# Substitutions in a minibinder against the protease Prp

The target was Prp, a ribosomal processing cysteine protease from Bacillales. Its binding site ran along a helix bearing Ala34, Ile41 and Met48, took in a strand from Gln56 to Gln59, and included the loop around His21.

Target sequence: MIQVTIYRNDNRITAFKLSGHADSGPYGYDLVCAGVSAVSIGTVNAVMTLCDADLQIEQGEDGGYLYVQIPTNAVDNIEQVQLLFEGMLVSLQSIESEYGEFIKIRTL

Starting binder: SREIRELFRRGLQLVLDGLTGKISFEEFMRRAAEIYREFRERLEEAGKEEAVRRLDERYRAIRELAEEGASPVEIIIKMFYLFAFAYEYLRQ

This is the structural model for those sequences.
Amino acid sequence: MIQVTIYRNDNRITAFKLSGHADSGPYGYDLVCAGVSAVSIGTVNAVMTLCDADLQIEQGEDGGYLYVQIPTNAVDNIEQVQLLFEGMLVSLQSIESEYGEFIKIRTL
Amino acid sequence: SREIRELFRRGLQLVLDGLTGKISFEEFMRRAAEIYREFRERLEEAGKEEAVRRLDERYRAIRELAEEGASPVEIIIKMFYLFAFAYEYLRQ
């Protein structure tokens, strides 16, 4: 199962974590993994390209998880970065609504 | 540095092109090898020998999975993680 964790502070997204999206799974799992990966990786790419933001990217051993964090320092384009990550969340929630057996989203 | 961020962005775009089918899996693998070599060179130049060893080990494991018939989606995602691994060692 793909696990998505959204981290918030003061109603702003500060980080997100993905796990399970590079694992083998039952029929249809690859499609959901591709969709989740395209949305999340595409958002990271958009933030780095459009907002010139310095994102911190961490992964577990053997790629067990992906953790993306917005630095705690002021980001010049913080509102634009937030909009892109909120857009990512909306897209992931749309996937979850159709494929809830393969993906779960939680907010911490 | 700016150069390392640009290399990582090229890797991200390549991953997206592979996932969306803009390029074939064969073409993806060819270009992924190029990104891997560029990251490897940067890690060597930075004196990150343990990171180079782990990069090579992970890259070989990904290629073995591809030879064993793992799905293109799984392989493309694992290549993204490989690029992210290299990027993190270089941005520090």
């Amino acid at each position: 199962m793909i696990q998505v964790t959204i981290y918030r502070n003061d109603n702003r997204i500060t980080a997100f974590k993905l796990s399970g999206h590079a694992d083998s799974g039952p029929y249809g799992y690859d499609l959901v993994c591709a969709g989740v990966s395209a949305v999340s990786i595409g958002t990271v790419n958009a933030v780095m390209t459009l907002c010139d933001a310095d994102l911190q990217i961490e992964q577990g051993e053997d790629g067990g998880y992906l953790y993306v964090q917005i630095p705690t320092n002021a980001v010049d384009n913080i509102e634009q970065v937030q909009l892109l990550f909120e857009g990512m969340l909306v897209s992931l929630q749309s996937i979850e609504s159709e494929y809830g057996e393969f993906i779960k989203i939680r907010t911490l | 540095s700016r150069e390392i961020r640009e290399l990582f962005r090229r890797g991200l775009q390549l991953v997206l092109d592979g996932l969306t089918g803009k390029i074939s899996f064969e073409e993806f693998m060819r270009r992924a090898a190029e990104i891997y070599r560029e990251f490897r060179e940067r890690l060597e130049e930075a004196g990150k020998e343990e990171a180079v060893r782990r990069l090579d080990e992970r890259y070989r494991a990904i290629r073995e999975l591809a030879e064993e018939g793992a799905s293109p989606v799984e392989i493309i995602i694992k290549m993204f993680y490989l690029f992210a691994f290299a990027y993190e060692y270089l941005r520090q």

The 92-residue binder engaged this site mainly through helices 1 and 4. Each mutant was compared with the parent sequence, meaning the best design up to that point. All structures and binding effects here are model predictions, and experiments might show something different.

## 1. Glu88Gln and Arg91Ser

On binder helix 4, Glu88 lay against target Ile57 and hydrogen-bonded to its backbone, while Arg91 formed a salt bridge with target Asp54. Replacing both was predicted to be harmless, and the parent sequence stayed. Gln88 shifted to target Glu58 and the Gln59 backbone, and Ser91 made no lasting contact. New interactions, including a bond from binder Gln13 to target Asn45, may have offset the lost bridge.

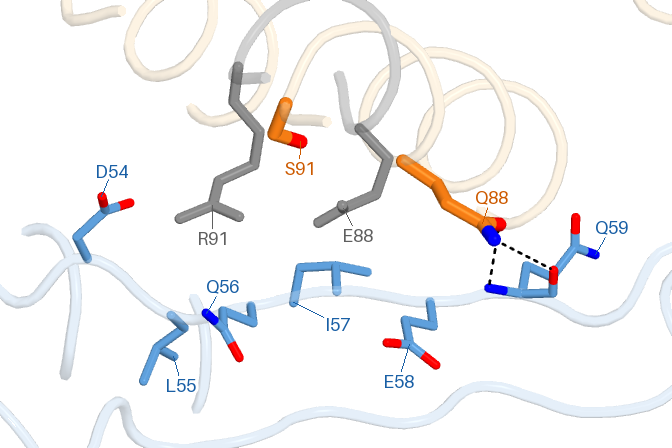
Glu88Gln and Arg91Ser beside target Asp54 through Gln59, with old side chains gray, new ones orange and target residues blue. Here and below, any dashes link polar atoms that lie close in one sampled model; only those that persist from model to model count as bonds in the text.

## 2. Leu19Phe and Arg58Lys

Leu19 of binder helix 1 rested on target Ala34 and Ser37, and Arg58 of helix 3 grazed target Gln59, Glu61 and Gly63. The mutant ranked worse and could not be placed reliably on Prp. A phenyl ring may be too bulky so close to the target helix, although the lysine could also have contributed.

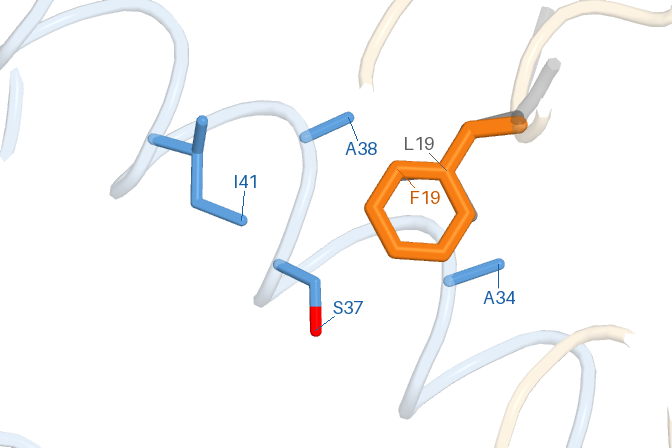
Leu19Phe with target Ala34, Ser37, Ala38 and Ile41.

## 3. Arg5Lys

Early in helix 1, binder Arg5 leaned on target Met48 and paired with Asp52. Lysine left the ranking essentially unchanged and was not adopted. It kept both interactions, suggesting that either long, positive side chain could serve.

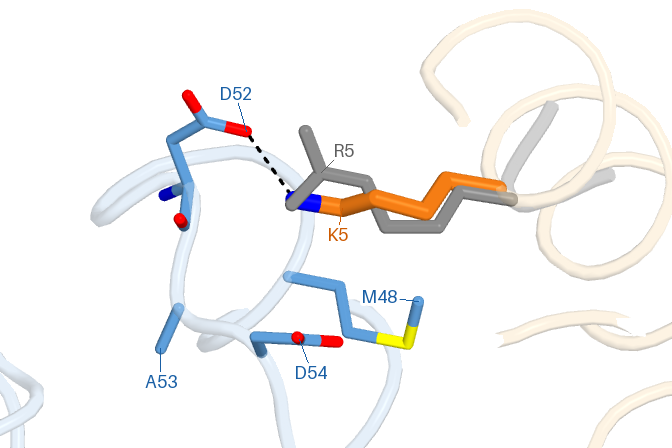
Arg5Lys near target Met48, Asp52 and Asp54.

## 4. Arg91Gln

This substitution removed the charge through which binder Arg91 paired with target Asp54. The mutant came out level with the parent sequence, which was retained. Gln91 hydrogen-bonded to the backbone of target Leu55, and binder Glu88 moved from target Ile57 to Glu58. The exchange of polar contacts was apparently an even one.

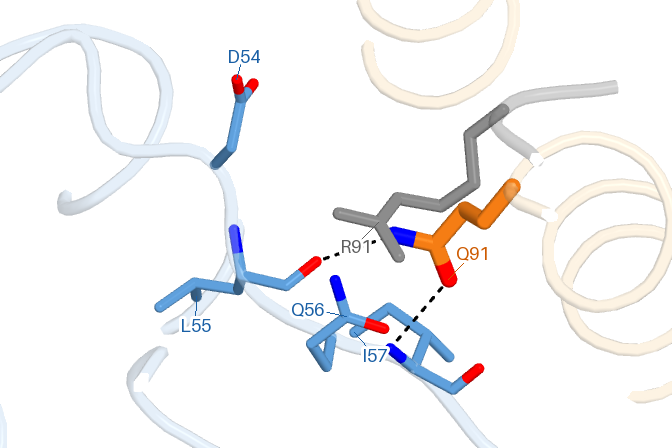
Arg91Gln alongside target Asp54, Leu55, Gln56 and Ile57.

## 5. Leu12Met

Binder Leu12, midway along helix 1, touched target Asn45. With methionine the design was predicted to bind better, and it became the parent sequence. Met12 reached target Ile41 and Val44 as well as Asn45, probably because its longer, unbranched chain could follow the hydrophobic face of the helix. Elsewhere, binder Val73 gained contact with target Asp30, and binder Tyr81 lost a backbone hydrogen bond with target Gln59.

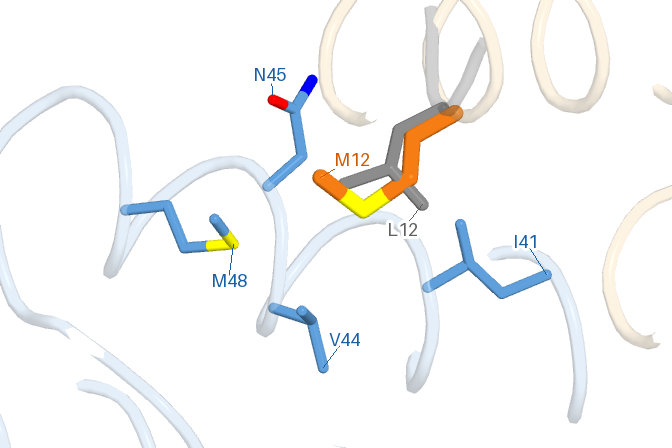
Leu12Met facing target Ile41, Val44, Asn45 and Met48.

## 6. Leu16Asn and Phe80Leu

Binder Leu16 covered target Ala38, Ile41 and Gly42 from helix 1, while Phe80 met target Ile41 and Leu66 from helix 4. The result was a large predicted loss, with no dependable model of the complex. Both substitutions withdrew hydrophobic surface around Ile41, a plausible cause, but their shares could not be separated.

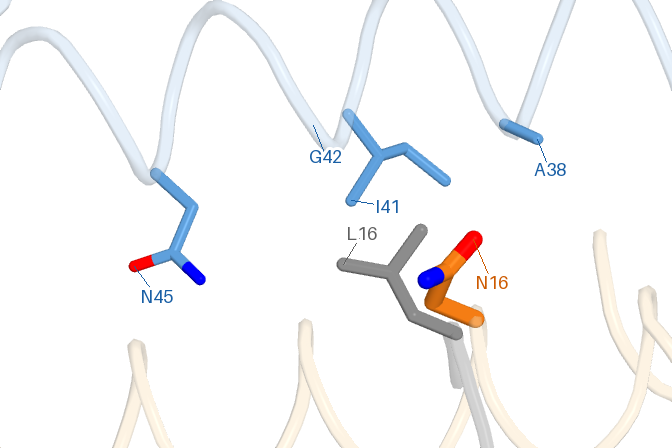
Leu16Asn opposite target Ala38, Ile41, Gly42 and Asn45.

## 7. Ile77Ala and Tyr87Phe

On binder helix 4, Ile77 sat among target His21, Ala22, Cys33 and Ser37, and Tyr87 touched target Ile57 and hydrogen-bonded to Asp54. This pair was far inferior by the score. The binder's placement was uncertain, but alanine would be expected to leave a gap, and phenylalanine lacks the hydroxyl for the Asp54 bond.

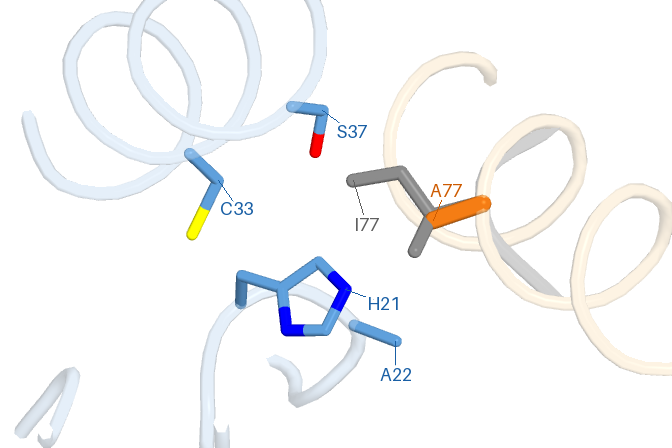
Ile77Ala among target His21, Ala22, Cys33 and Ser37.

## 8. Phe80Ile and Arg91Tyr

In the parent sequence, Phe80 spanned target Ile41 and Leu66, and Arg91 bridged to target Asp54 while lying along Gln56. The mutant was predicted to bind much worse. Ile80 kept Ile41 but missed Leu66, Tyr91 hydrogen-bonded to Asp54, and binder Met12 lost target Val44 and Asn45. Since position 91 had tolerated other residues, the missing ring at 80 seemed the likelier cause, though it was not tested alone.

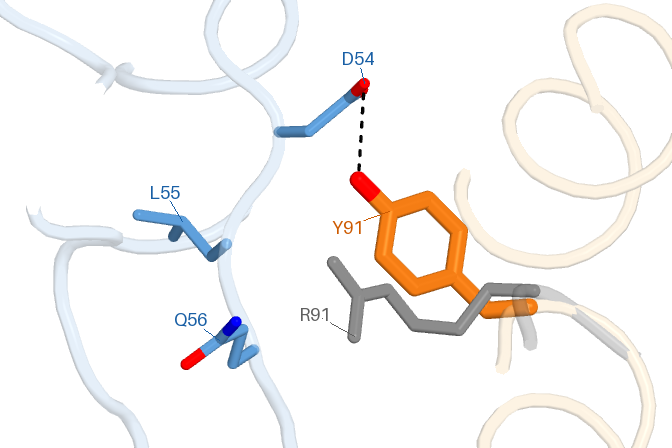
Arg91Tyr next to target Asp54, Leu55 and Gln56.

## 9. Ala84Arg and Tyr87Ala

Binder Ala84 only brushed target Ile57, whereas Tyr87, a turn farther along helix 4, packed against it and bonded to target Asp54. Together the substitutions were predicted to be very harmful. No trustworthy bound arrangement emerged. Arginine may have crowded the target strand, removing the tyrosine may have uncovered Ile57, or both.

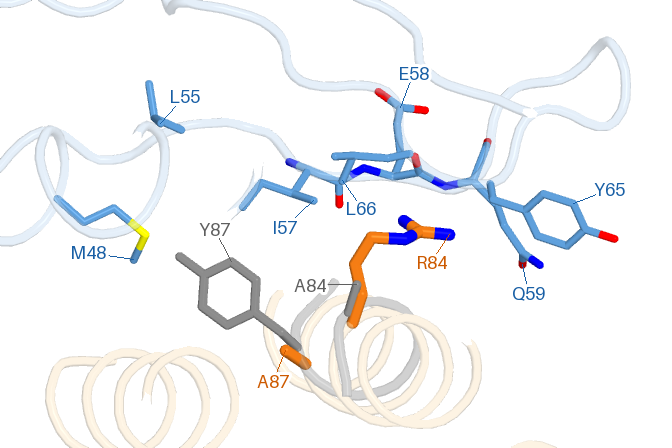
Ala84Arg and Tyr87Ala with target residues including Met48, Leu55, Ile57, Gln59 and Leu66.

## 10. Ile77Ala and Glu88Arg

Binder Ile77 filled the space by target His21, Ala22, Cys33 and Ser37, and Glu88 lay over target Ile57 and Glu58. The combination ranked far worse. Ala77 retained only Ala22, and Arg88 touched Glu58 without forming a salt bridge. Both mutants carrying Ala77 had now fallen sharply, which suggested a need for bulk there, although each included a second substitution.

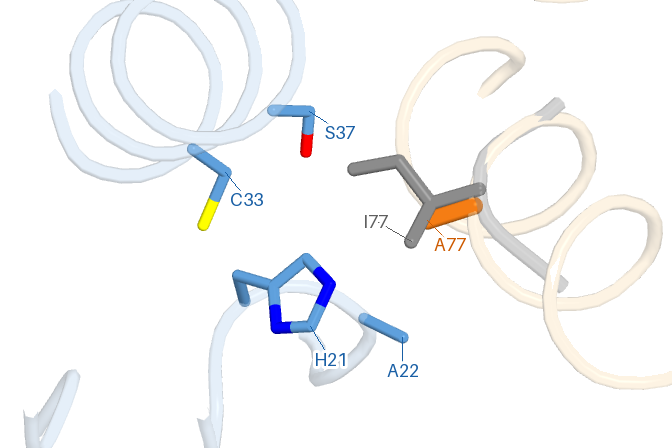
Ile77Ala shown with target His21, Ala22, Cys33 and Ser37.

## 11. Glu3Ala

Glu3, near the start of binder helix 1, had no persistent contact with Prp. Alanine was neutral by the score and was not carried forward. It found no partner either, as expected of a position outside the interface.

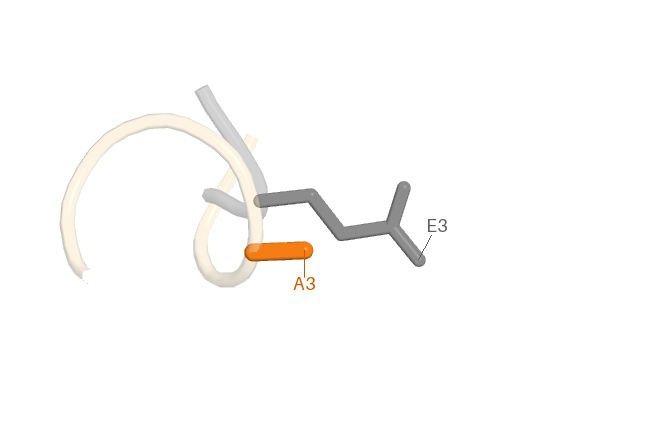
Glu3Ala, with no target residue near enough to draw.

## 12. Leu16Glu and Arg58Gln

Binder Leu16 lay on target Ala38, Ile41 and Gly42, and in this parent sequence Arg58 hydrogen-bonded to target Gln59. A large predicted loss followed. Glu16 touched Gly42 and bonded to its backbone but gave up Ala38 and Ile41, while Gln58 disengaged. A carboxylate is costly to bury on a nonpolar patch, which could explain the decline, though the lost arginine bond may have added to it.

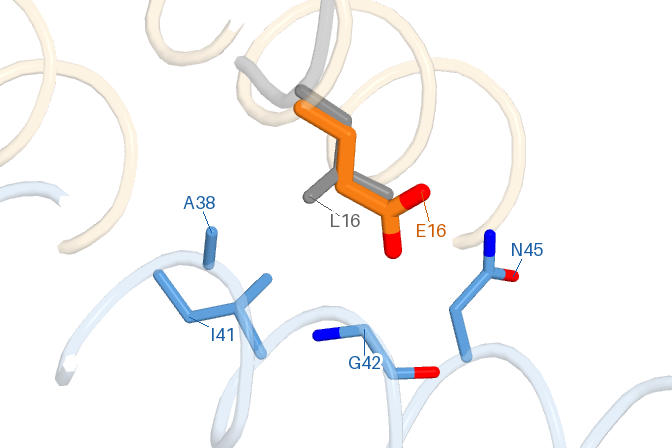
Leu16Glu beside target Ala38, Ile41, Gly42 and Asn45.

## 13. Tyr81Gly

Tyr81 of binder helix 4 hydrogen-bonded to target His21 and packed against it, Ala22, Gly63, Tyr65 and Leu66. Removing the side chain gave a mutant superior by the score, and Gly81 entered the parent sequence. The glycine merely skimmed target Gln59, and binder Arg58 lost its bond to that residue, so the contacts did not explain the gain. Perhaps the ring had been too large for a comfortable fit.

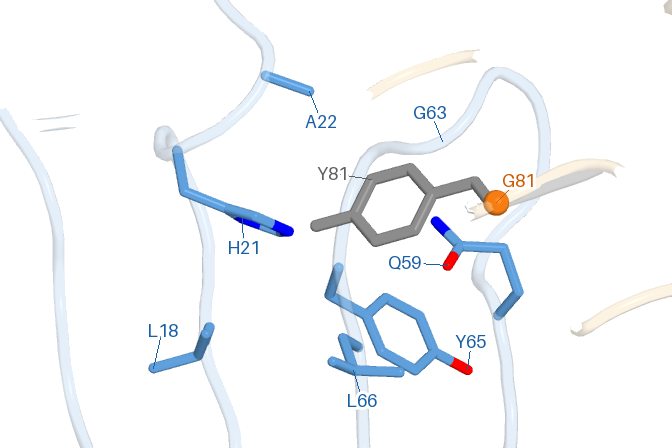
Tyr81Gly with target residues including His21, Ala22, Gln59, Gly63, Tyr65 and Leu66.

## 14. Leu19Ser

Binder Leu19 still rested against target Ala34 and Ser37. Serine alone was predicted to be very harmful, and the complex could no longer be modelled with confidence. Taken with the Phe19 mutant, this suggested that the position needed a medium-sized hydrophobic group, serine being too small and polar and phenylalanine possibly too large.

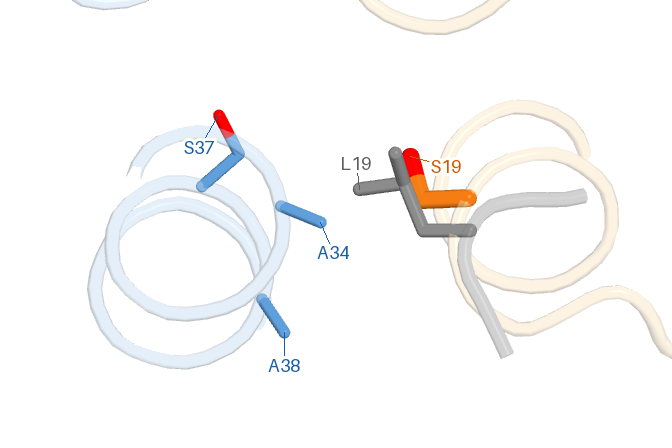
Leu19Ser facing target Ala34, Ser37 and Ala38.

## 15. Met12Leu and Arg91Ser

Binder Met12 contacted target Ile41, Val44 and Asn45, while Arg91 engaged target Asp54 and Gln56. By the score, the double mutant was far inferior. Leu12 fell short of Val44, Ser91 had no stable partner, and binder Glu88 lost a bond to the target Ile57 backbone. The direction agreed with mutant 5, but serine may have deepened the loss despite being tolerated in mutant 1.

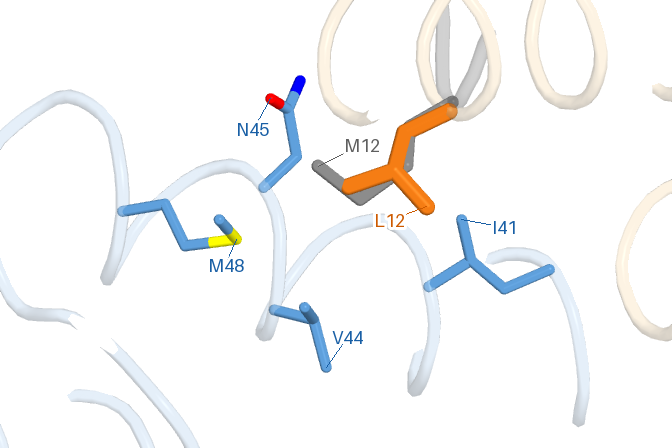
Met12Leu against target Ile41, Val44, Asn45 and Met48.

## 16. Leu16Gln and Tyr87Gly

Binder Leu16 covered target Ala38, Ile41 and Gly42, and Tyr87 leaned on target Ile57. This mutant ranked much worse, with no convincing position on the target. Every polar replacement for Leu16 had thus accompanied a large loss, though never as a lone substitution. Here glycine also removed an aromatic contact and may have loosened helix 4.

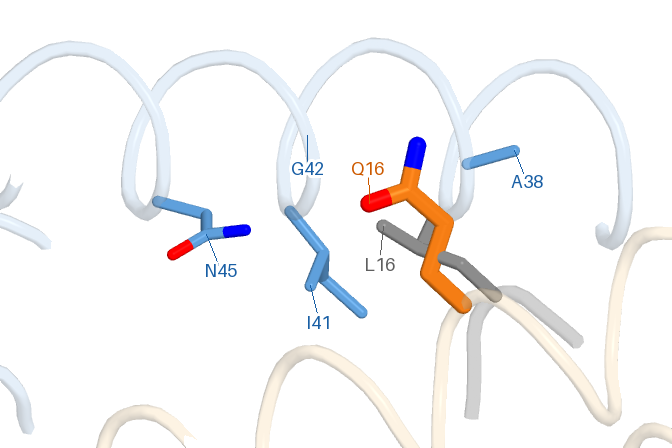
Leu16Gln near target Ala38, Ile41, Gly42 and Asn45.

## 17. Glu57Ser and Arg91Gln

The binder's Glu57, on helix 3, made no regular contact with Prp, while Arg91 paired with target Asp54 and touched Gln56. The two substitutions brought a predicted gain, and both were kept. Ser57 remained unengaged, but Gln91 hydrogen-bonded to the backbone of target Leu55 and Ile57. Binder Arg5, Glu74 and Phe85 picked up target Asp54, Ser24 and Gln59, respectively, and binder Glu88 lost its bond to target Ile57.

An amide can both donate and accept hydrogen bonds, which suits exposed backbone. Yet Arg91Gln alone had been neutral in mutant 4, so the gain may have depended on Ser57 or on the intervening Met12 and Gly81.

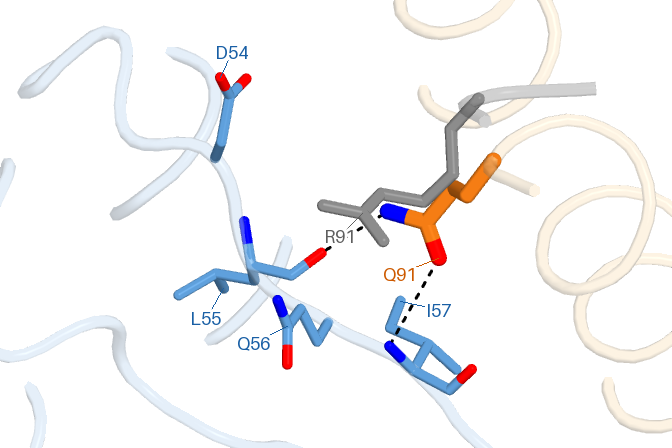
Arg91Gln beside target Asp54, Leu55, Gln56 and Ile57.

## 18. Gly11Ala and Glu88Gln

Gly11 in binder helix 1 had no consistent target partner. Binder Glu88 lay on target Ile57 and Glu58 and bonded to the Gln59 backbone, with its negative charge close to that of Glu58. The pair was predicted to be helpful and joined the parent sequence. Gln88 preserved those contacts without the like charge, while Ala11 stayed off the interface.

Relief of repulsion and a steadier helix from alanine were both plausible reasons. Neither was isolated, and the earlier mutants that replaced Glu88, each with a different second substitution, had not improved.

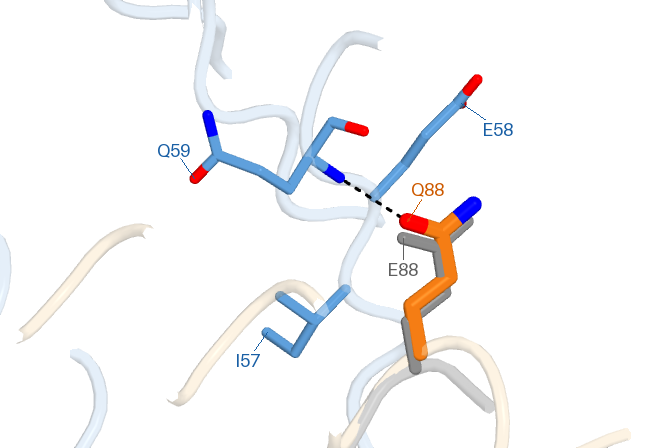
Glu88Gln over target Ile57, Glu58 and Gln59.

## 19. Val73Asp

Near the start of helix 4, binder Val73 touched target Asp30 and Ala34. The aspartate mutant was predicted to bind worse and was dropped. Asp73 hardly reached Ala34, binder Leu19 slipped from target Ala34 to Ala38, and binder Ser71 lost its hydrogen bond to Asp30. Repulsion between the two aspartates probably unsettled this end of the interface.

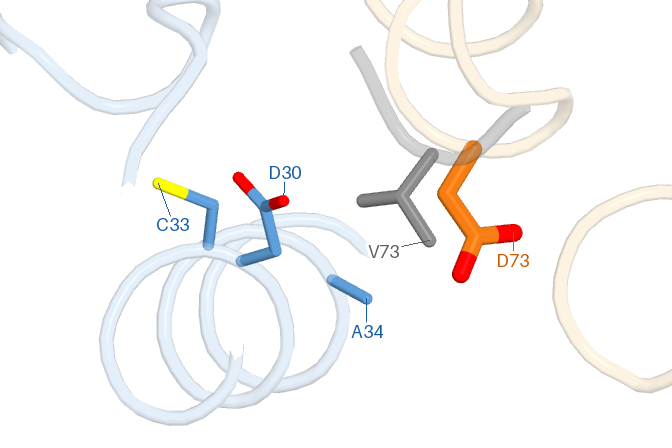
Val73Asp near target Asp30, Cys33 and Ala34.

## The final design and what the predictions favor

Mutant 18 was the best overall, carrying Gly11Ala, Leu12Met, Glu57Ser, Tyr81Gly, Glu88Gln and Arg91Gln. It ranked far better than the starting binder, and its interface was predicted with confidence.

Final binder: SREIRELFRRAMQLVLDGLTGKISFEEFMRRAAEIYREFRERLEEAGKEEAVRRLDSRYRAIRELAEEGASPVEIIIKMFGLFAFAYQYLQQ

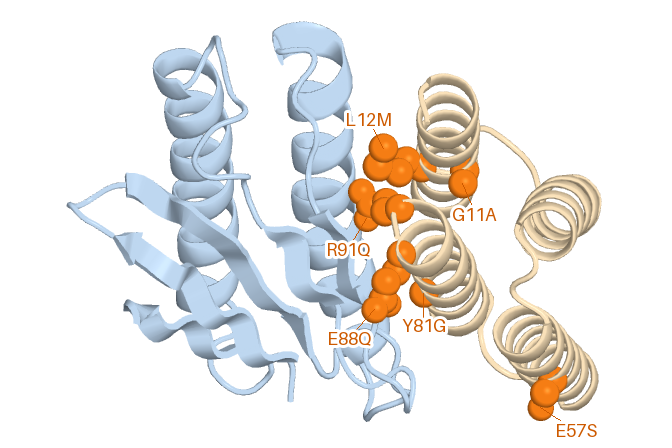
The final complex, with the target pale blue, the binder pale orange and side chains that differ from the start as orange spheres.

The predictions favor a hydrophobic stripe on binder helix 1 laid along the target helix: Phe8 by Met48, a flexible methionine at 12 reaching Val44, and leucines at 16 and 19 covering the stretch from Ala34 to Gly42. On helix 4 they favor valine at 73, isoleucine at 77 beside target His21 and Cys33, and aromatic rings at 80 and 87, although the evidence for the last three came from double mutants. Glycine is preferred to tyrosine at 81, and position 84 is probably best kept small.

At the polar margins, either arginine or lysine at binder position 5 suits target Asp52. Glutamines at 88 and 91 suit the target backbone from Leu55 to Gln59, with a predicted benefit seen only in combination with other substitutions. The models argue against polar residues at 16 and 19, probably a bulky ring at 19, trimming the side chains at 77, 80 or 87, and a negative charge at 73 next to target Asp30.